The target was the bacterial 6-phosphogluconate dehydrogenase YqeC.

Target sequence: MQLGMIGLGRMGANMVRRLIKQGHRSVVFDSSSKAVEELVREKAEGSTSLEDLVAKLEKPRAVWLMVPAAEQKDRSVAAHAG

Starting nanobody, numbered sequentially along the chain: QVQLVESGGGLVQAGGSLRLSCAASGRTSGTSVMGWFRQAPGKEREFVAAIIPSIDGTYYADSVKGRFTISRDNAKNTVYLQMNSLKPEDTAVYYCAALYGGYGNILAPGSYNYWGQGTQVTVSS

Structure prediction before any mutation:
């Protein structure tokens, strides 16, 4: 099973780690490249944008958003501007 | 409550274009994703496109990528679906949907809390 995860704060990152420990694959994106790199070292697949994340997903695709609703305007999951 | 009203559907010849609108009203500030789904007779409701304002992100089903464009007018709380190069297989009722809250599978209809009543798009060959 493969899952796309948008948002690598504490909850999102821990969800990805759990999925990997259970033998699942996850493609991850966050505005923080450091957060992405940490999970890549833990065997997640990194991505640089939503477009890149989707391109790496096998069908059927599952793309999960994991952010608090109250933080979307600030910086909870910043879109990759490029 | 969030209310969604679709408009812009109609009859169009294959190869033509239509622009759908989805006007949102009510307490819209908690909406994390706006999406378009469609349902043809006898088929399940399927994902078409989504826009995620917090990351300036858009995502499209493979069947419409390159032909459809989702966009948003922040000032009017309105989401648009520009549909170009229409095909008979695009014939369906198109639904606007809102994912309220910050968690969910954006491709699954069950993750969306609010739905419009739908607008019919018919593409003749």
């Amino acid at each position: 099973m493969q899952l796309g995860m948008i948002g690598l704060g504490r909850m999102g990152a821990n969800m990805v780690r759990r999925l990997i420990k259970q033998g699942h694959r996850s493609v991850v994106f966050d505005s923080s490249s450091k957060a992405v790199e940490e999970l890549v070292r833990e065997k997640a697949e990194g991505s640089t944008s939503l477009e890149d994340l989707v391109a790496k997903l096998e069908k059927p695709r599952a793309v999960w958003l994991m952010v608090p609703a109250a933080e979307q305007k600030d910086r909870s999951v910043a879109a990759h501007a490029g | 409550q969030v209310q969604l009203v679709e408009s812009g559907g109609g009859l169009v010849q294959a190869g033509g274009s239509l622009r759908l609108s989805c006007a949102a009203s009510g307490r819209t500030s908690g909406t994390s994703v706006m999406g378009w789904f469609r349902q043809a007779p006898g088929k399940e409701r399927e994902f078409v496109a989504a826009i995620i304002p917090s990351i300036d992100g858009t995502y499209y089903a493979d069947s419409v990528k390159g032909r459809f464009t989702i966009s948003r007018d922040n000032a009017k709380n309105t989401v648009y679906l520009q549909m170009n190069s229409l095909k008979p297989e695009d014939t369906a009722v198109y639904y606007c949907a809102a994912l309220y809250g910050g968690y969910g599978n954006i491709l699954a209809p069950g993750s969306y809390n609010y739905w419009g009543q739908g607008t019919q798009v018919t593409v003749s060959s």

All structures and binding effects described here were predicted by computation, and none was measured.

The first design combined S54T and G57I in CDR2, and its predicted hold on the target was looser than that of the starting nanobody. Ser54 had grazed target Gln72 and Ala79, and Gly57 had grazed target Leu50. The variant could not be placed reliably, so crowding by the larger, branched side chains was only a possible cause. The starting sequence remained the current lead.

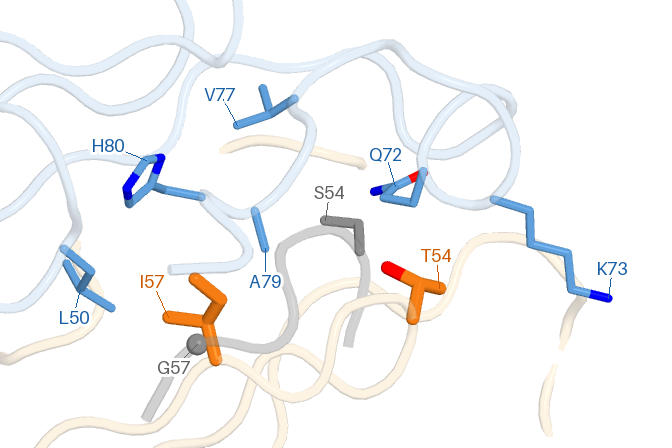
S54T and G57I laid onto the earlier pose, with old side chains in gray, new ones in orange, and target residues including Leu50, Gln72 and Ala79 in blue. These views use one predicted model apiece and draw its polar contacts as dashes; the description keeps to bonds found in a majority of the models.

Once G102T was introduced in CDR3, the modelled interaction persisted at about the same strength. Thr102 kept the glycine's backbone hydrogen bond to target Val67 and, in a shifted pose, added packing against target Pro68 and Ala69. The site apparently had room for a side chain, but the extra contact brought no benefit and the mutation was not kept.

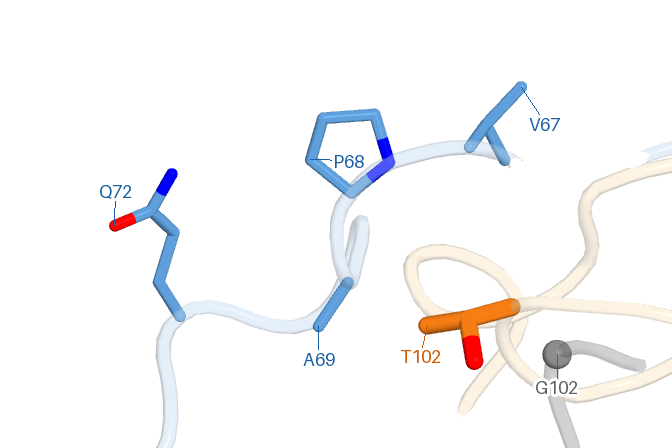
G102T with target Val67, Pro68, Ala69 and Gln72.

With T31I in CDR1 and P53L in CDR2, the binder was expected to grip the target about as tightly as the current lead did. Neither original residue had made steady contact with the target. The variant's pose was uncertain, leaving the roles of the new hydrophobic side chains unknown, and the pair was set aside.

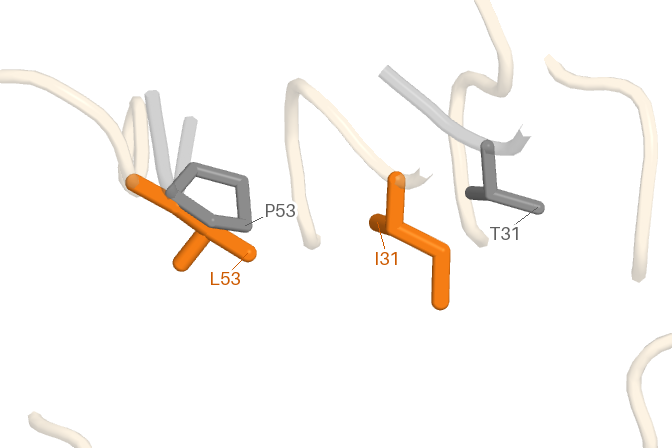
T31I and P53L, with no target residue near enough to be drawn.

According to the structural model, S32A in CDR1 left binding essentially unaffected. Ser32 had lightly touched target Leu65, Ala69 and Gln72, whereas alanine brushed only Leu65. The serine hydroxyl therefore seemed to contribute little, and the current lead was unchanged.

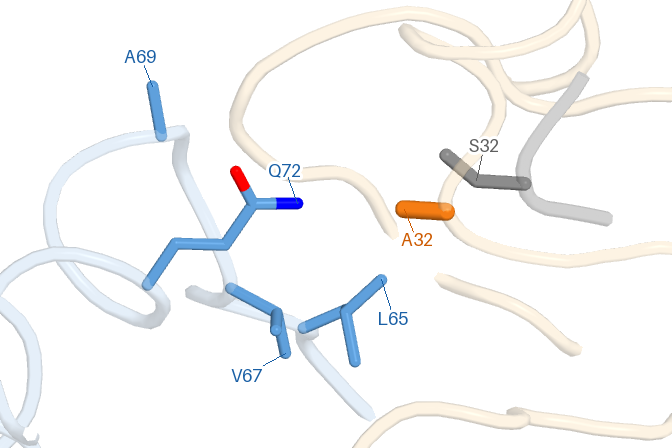
S32A with target Leu65, Val67, Ala69 and Gln72.

For G101P in CDR3, predicted binding stayed about level. Gly101 had made marginal contact with target Ala69; with proline, the pose shifted and this position had no steady partner. The loop appeared to tolerate a much more rigid residue here without gaining from it, and glycine was retained.

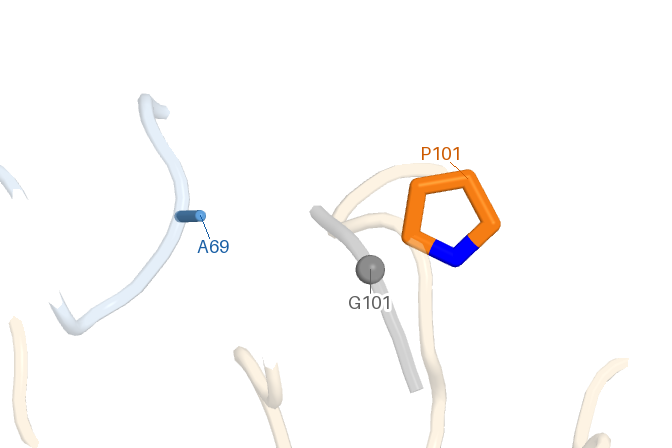
G101P with target Ala69.

The next design paired Y103G with N105Y in CDR3, and its computed hold was neither appreciably tighter nor looser. Removing the ring of Tyr103 gave up packing on target Met66 and left faint contact with target Trp64 and Leu65. In the shifted pose, Tyr105 kept the asparagine's contact with Trp64 and also reached target Leu3 and Ala62. A loss at one position may have offset a gain at the other. Neither mutation was carried forward.

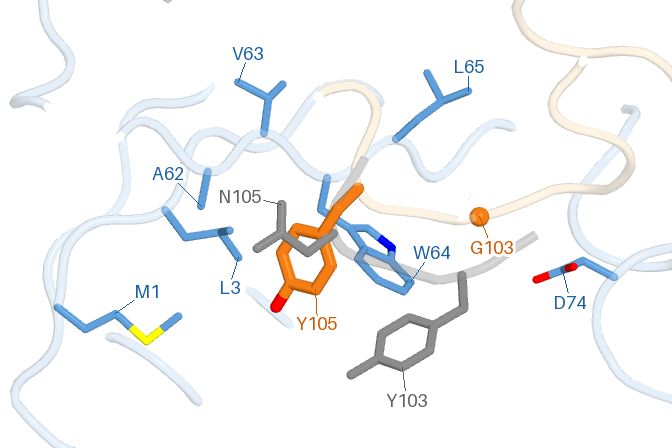
Y103G and N105Y with target residues including Leu3, Ala62, Trp64 and Leu65.

Once Y59S was introduced in CDR2, the predicted interaction strengthened greatly. Tyr59 had rested on target Val54, whereas Ser59 lay against target Leu50, another helical residue. The pose shifted, and binder Ile52 gained packing on target Leu50 and Leu65. The bulky tyrosine had plausibly held CDR2 away from this hydrophobic surface, so that a smaller residue let the loop settle onto it. This design became the current lead.

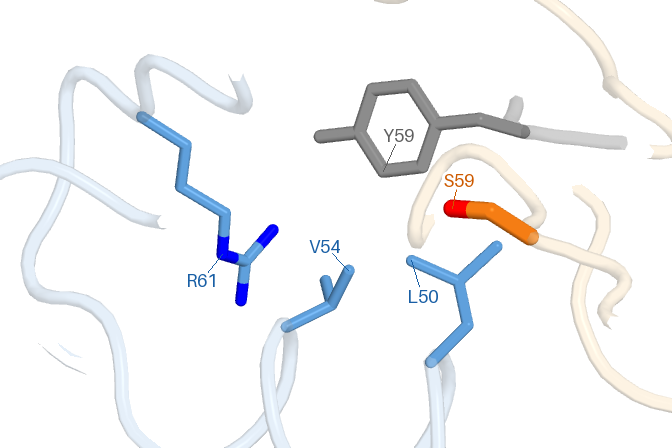
Y59S with target Leu50, Val54 and Arg61.

With G57L in CDR2 and I106M in CDR3, the binder was expected to grip more loosely than the current lead. It adopted a different pose, in which position 57 exchanged light contact with target Leu50 for packing on target Met15, Arg18 and Leu19. Ile106 had packed against target Val63 and paired with its backbone; Met106 instead bonded to the backbone of target Leu65 and lay against target Met15, Trp64 and Met66. The altered strand pairing may have been a poorer fit, although neither mutation was isolated. Both were discarded.

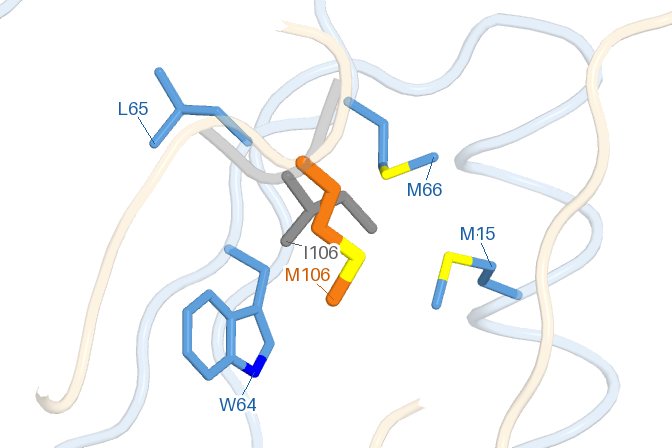
I106M with target Met15, Trp64, Leu65 and Met66, the old binder laid onto the new pose.

In the structural model, G102E and Y103G together decreased binding. Glu102 preserved the CDR3 backbone bond to target Val67 and added contact with target Pro68. Gly103 lost the tyrosine's packing on target Trp64 and Met66 and only skimmed target Leu65. Uncovering those hydrophobic residues, this time without a tyrosine at binder position 105, could explain the decline, as could the new negative charge. The pair was not kept.

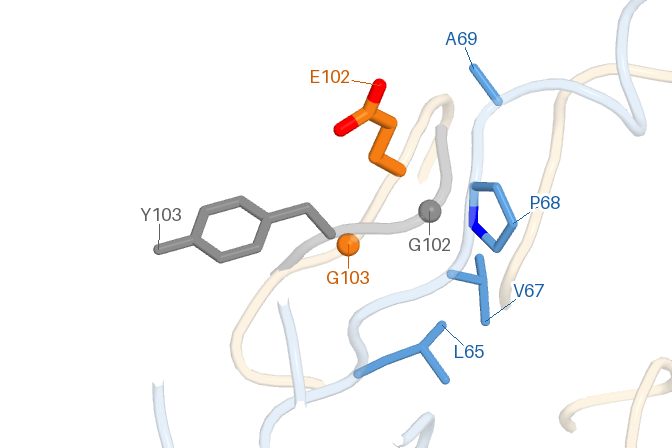
G102E and Y103G with target Leu65, Val67, Pro68 and Ala69, the old binder laid onto the new pose.

For I55K in CDR2 with G101E in CDR3, predicted binding went down. Ile55 had packed on the target strand residues Ile6 and Phe29, but lysine found no steady contact, consistent with a charged group being ill suited to a nonpolar patch. Glu101 pressed against target Ala69, which glycine had only grazed. As the pose shifted, binder Val33, Ile52 and Tyr103 gained contacts with target Leu65, Ile6 and Met15, respectively. These evidently did not compensate, and the current lead stood.

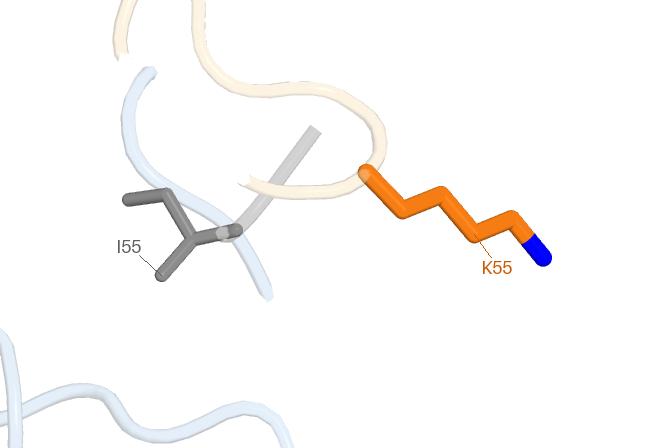
I55K, with the old binder laid onto the new pose and no target residue near enough to be drawn.

G104A and L107D were then combined in CDR3, and the modelled hold was far looser. Gly104 had paired with the backbone of target Leu65, and Leu107 had packed against target Arg61 and Val63. No dependable pose emerged for the variant. An added methyl group may have crowded the paired backbones, or aspartate may have been a poor substitute for leucine's nonpolar surface. Both mutations were dropped.

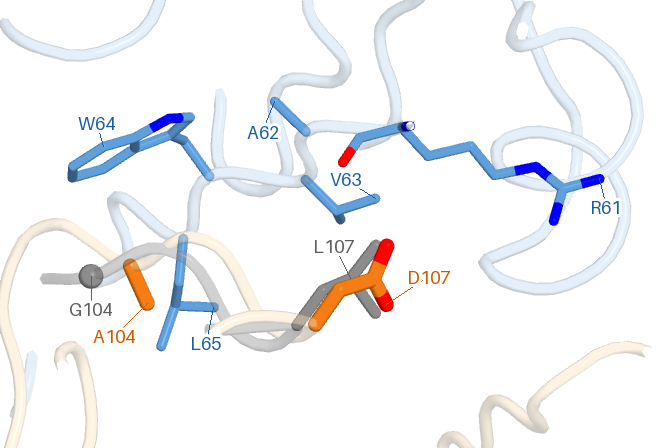
G104A and L107D laid onto the earlier pose, with target Arg61 through Leu65.

Once G104K and I106L were introduced in CDR3, the predicted interaction weakened sharply. Gly104 and Ile106 had formed backbone hydrogen bonds with target Leu65 and Val63, respectively, and the isoleucine had also packed on Val63. This variant likewise had no reliable pose and was rejected. Together with the preceding design, it suggested that position 104 had little room for a side chain, although a second mutation was present each time.

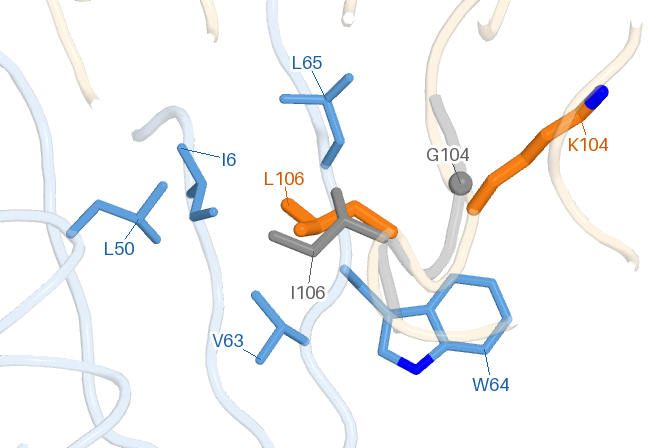
G104K and I106L with target Ile6, Leu50, Val63, Trp64 and Leu65.

With G101L in CDR3, the binder was expected to grip about as tightly as the current lead. Leucine, like glycine, only brushed target Ala69. Binder Tyr103 and Asn105 gained packing on target Pro68 and Ala62, respectively, while Gly102 lost its backbone bond to target Val67. These changes may have cancelled out, and the mutation was not adopted.

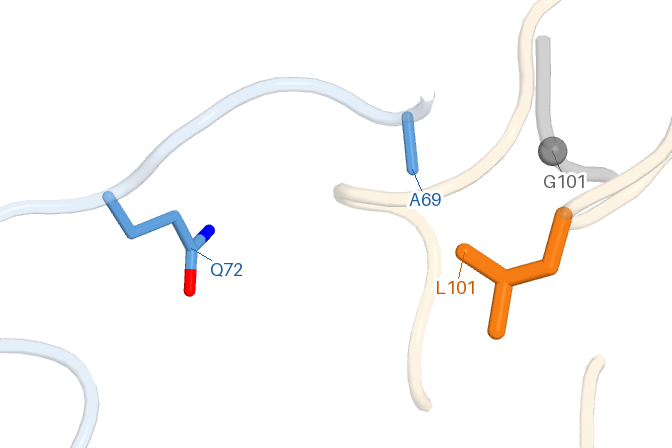
G101L with target Ala69 and Gln72.

According to the structural model, P53R in CDR2 with Y103Q in CDR3 increased binding. Position 53 had no steady target contact before or after. Gln103 kept the tyrosine's packing on target Met66 but not on Trp64, and binder Ile55 lost contact with target Ile6. The contacts did not explain the gain, and neither mutation could be credited alone. Both entered the current lead, joining Y59S.

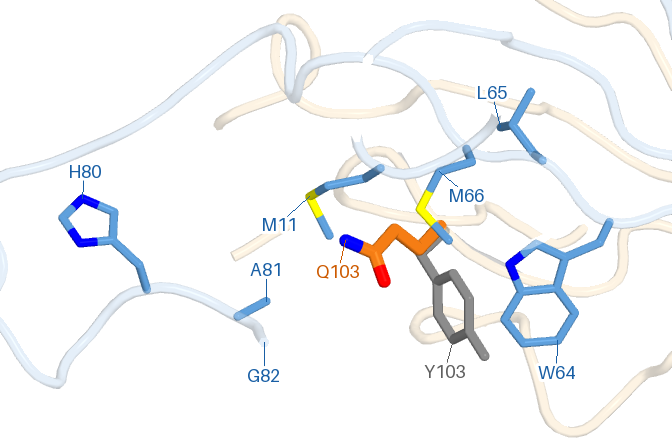
Y103Q with target residues including Met11, Trp64, Leu65 and Met66.

For S29G in CDR1 with Y100N in CDR3, computed binding stayed roughly where it was. Ser29 had grazed target Ala70, and Tyr100 had both packed against and hydrogen-bonded to target Glu71. Neither replacement made steady contact, which suggested that those interactions had added little, perhaps because water could satisfy the polar groups equally well. The current lead was retained.

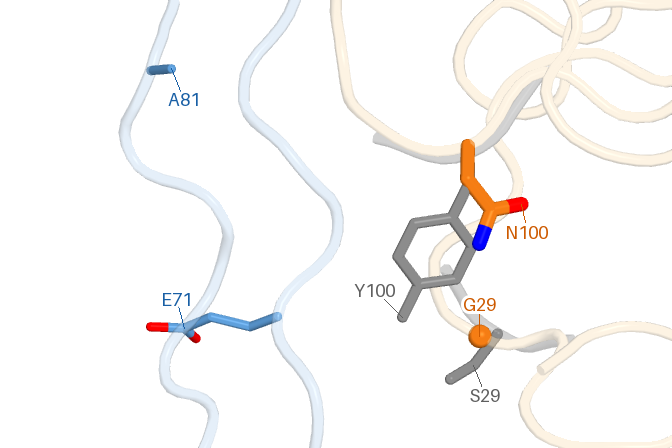
S29G and Y100N with target Glu71 and Ala81.

The next design carried R27H in CDR1 and I52F in CDR2, and its predicted hold was much looser. His27 lay against target Val77, replacing the arginine's salt bridge to target Glu71. Phe52 kept the isoleucine's contacts with target Leu50 and Leu65 and added target Ile6. However, binder Ser59 lost its packing on Leu50, and binder Asn105 lost its hydrogen bond to the backbone of target Val63. The ring may have displaced neighboring contacts, and the missing salt bridge may also have mattered. Neither mutation was kept.

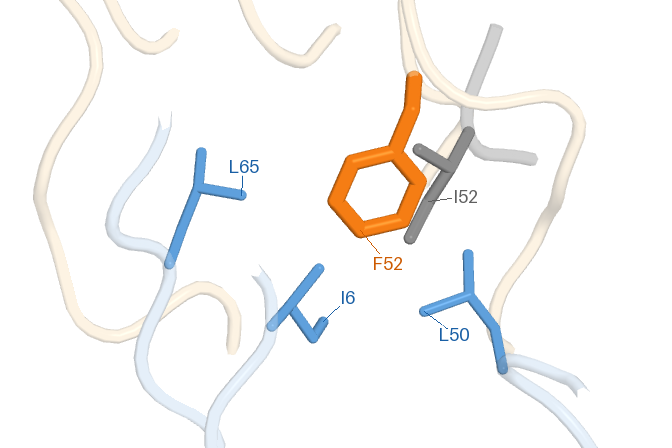
I52F with target Ile6, Leu50 and Leu65.

Once L107Q was introduced in CDR3, the modelled interaction weakened greatly. Leu107 had packed on target Arg61 and Val63, whereas glutamine retained only Val63, and binder Asn105 again lost its bond to the Val63 backbone. Leucine probably supplied a nonpolar surface that steadied this end of the pairing, an inference that also fitted the earlier design containing L107D. The current lead kept its leucine.

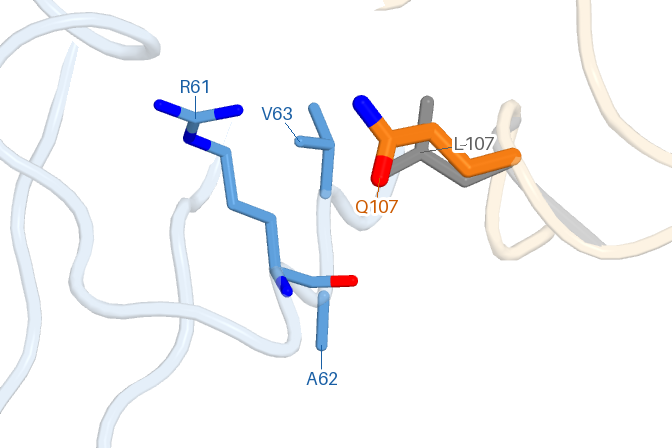
L107Q with target Arg61, Ala62 and Val63.

With I52V in CDR2 and G102K in CDR3, the binder was expected to grip more tightly than the current lead. Val52 kept contact with target Leu65 but gave up Leu50, and Lys102 preserved the backbone bond to target Val67 without forming a salt bridge. Binder Ile55 regained target Ile6, while Gln103 gained packing and a hydrogen bond with target Trp64. The smaller valine may have let these residues seat more closely, but its effect could not be separated from that of the lysine. This design became the current lead.

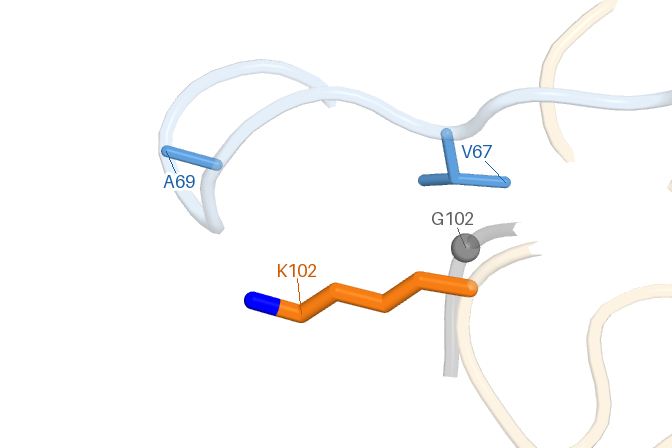
G102K with target Val67 and Ala69.

In the structural model, S32N in CDR1 decreased binding. Ser32 had lightly touched target Leu65 and Val67, and asparagine brushed only Leu65. So small a difference did not readily account for the result. Because alanine had been tolerated in an earlier background, the greater size of asparagine was a possible cause. Serine was retained.

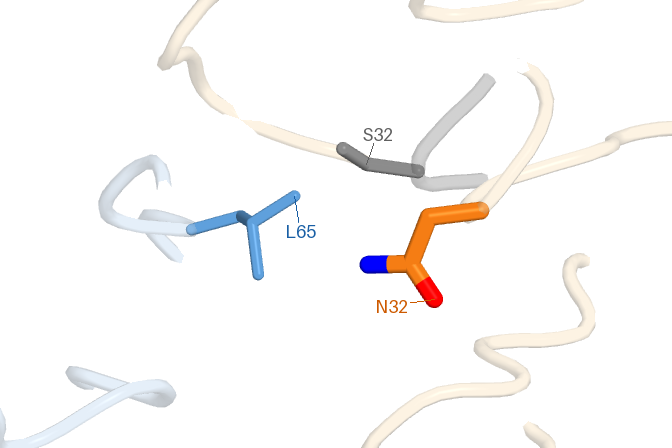
S32N with target Leu65, the old binder laid onto the new pose.

The best design overall carried I52V, P53R, Y59S, G102K and Y103Q. It was predicted to bind far better than the starting nanobody, and its interface was modelled with confidence.

Final sequence: QVQLVESGGGLVQAGGSLRLSCAASGRTSGTSVMGWFRQAPGKEREFVAAIVRSIDGTSYADSVKGRFTISRDNAKNTVYLQMNSLKPEDTAVYYCAALYGKQGNILAPGSYNYWGQGTQVTVSS

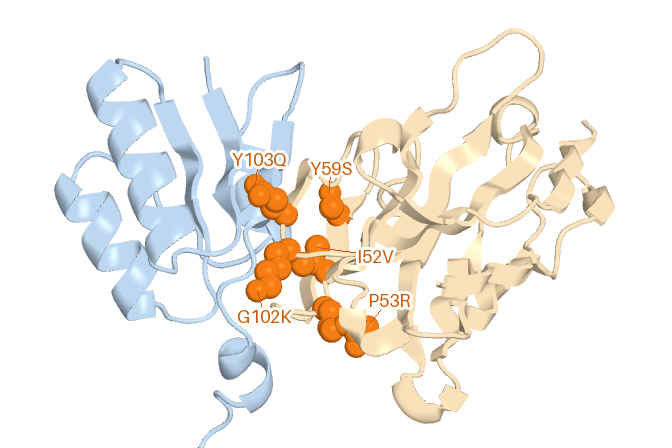
The whole final complex, with the target in pale blue, the binder in pale orange, and side chains that differ from the start as orange spheres.

The predictions favored a binder whose CDR3 ran alongside the target strand, with the backbones of binder residues 102, 104 and 106 bonded to target Val67, Leu65 and Val63, respectively. Gly104 and Ile106 appeared best left intact, although they were changed only in combinations. Nonpolar Leu107, against target Arg61 and Val63, had direct support from a single mutation. Gln103 covered target Trp64 and Met66, and Asn105 packed on Trp64 while bonding to the Val63 backbone. Binder positions 101 and 102 were more permissive, accepting proline or leucine and threonine or lysine, respectively. Framework Asp62, which was never varied, formed salt bridges with target Lys59 and Arg61 in both the starting and final designs.

In CDR2, the predictions favored compact side chains against the hydrophobic surface formed by target Ile6, Phe29, Leu50 and Leu65. That meant a small residue at position 59, where serine gave the clearest single gain, a modest aliphatic residue at 52, and a hydrophobic one at 55. They argued against a polar replacement for binder Leu107 and against asparagine at 32. Less directly, paired mutations argued against bulk at 57, an aromatic ring at 52, lysine at 55, loss of Arg27, glutamate at 101 or 102, and a side chain at 104. Additional contacts alone did not ensure better predicted binding, which seemed to depend more on seating CDR2 closely while preserving the CDR3 strand pairing.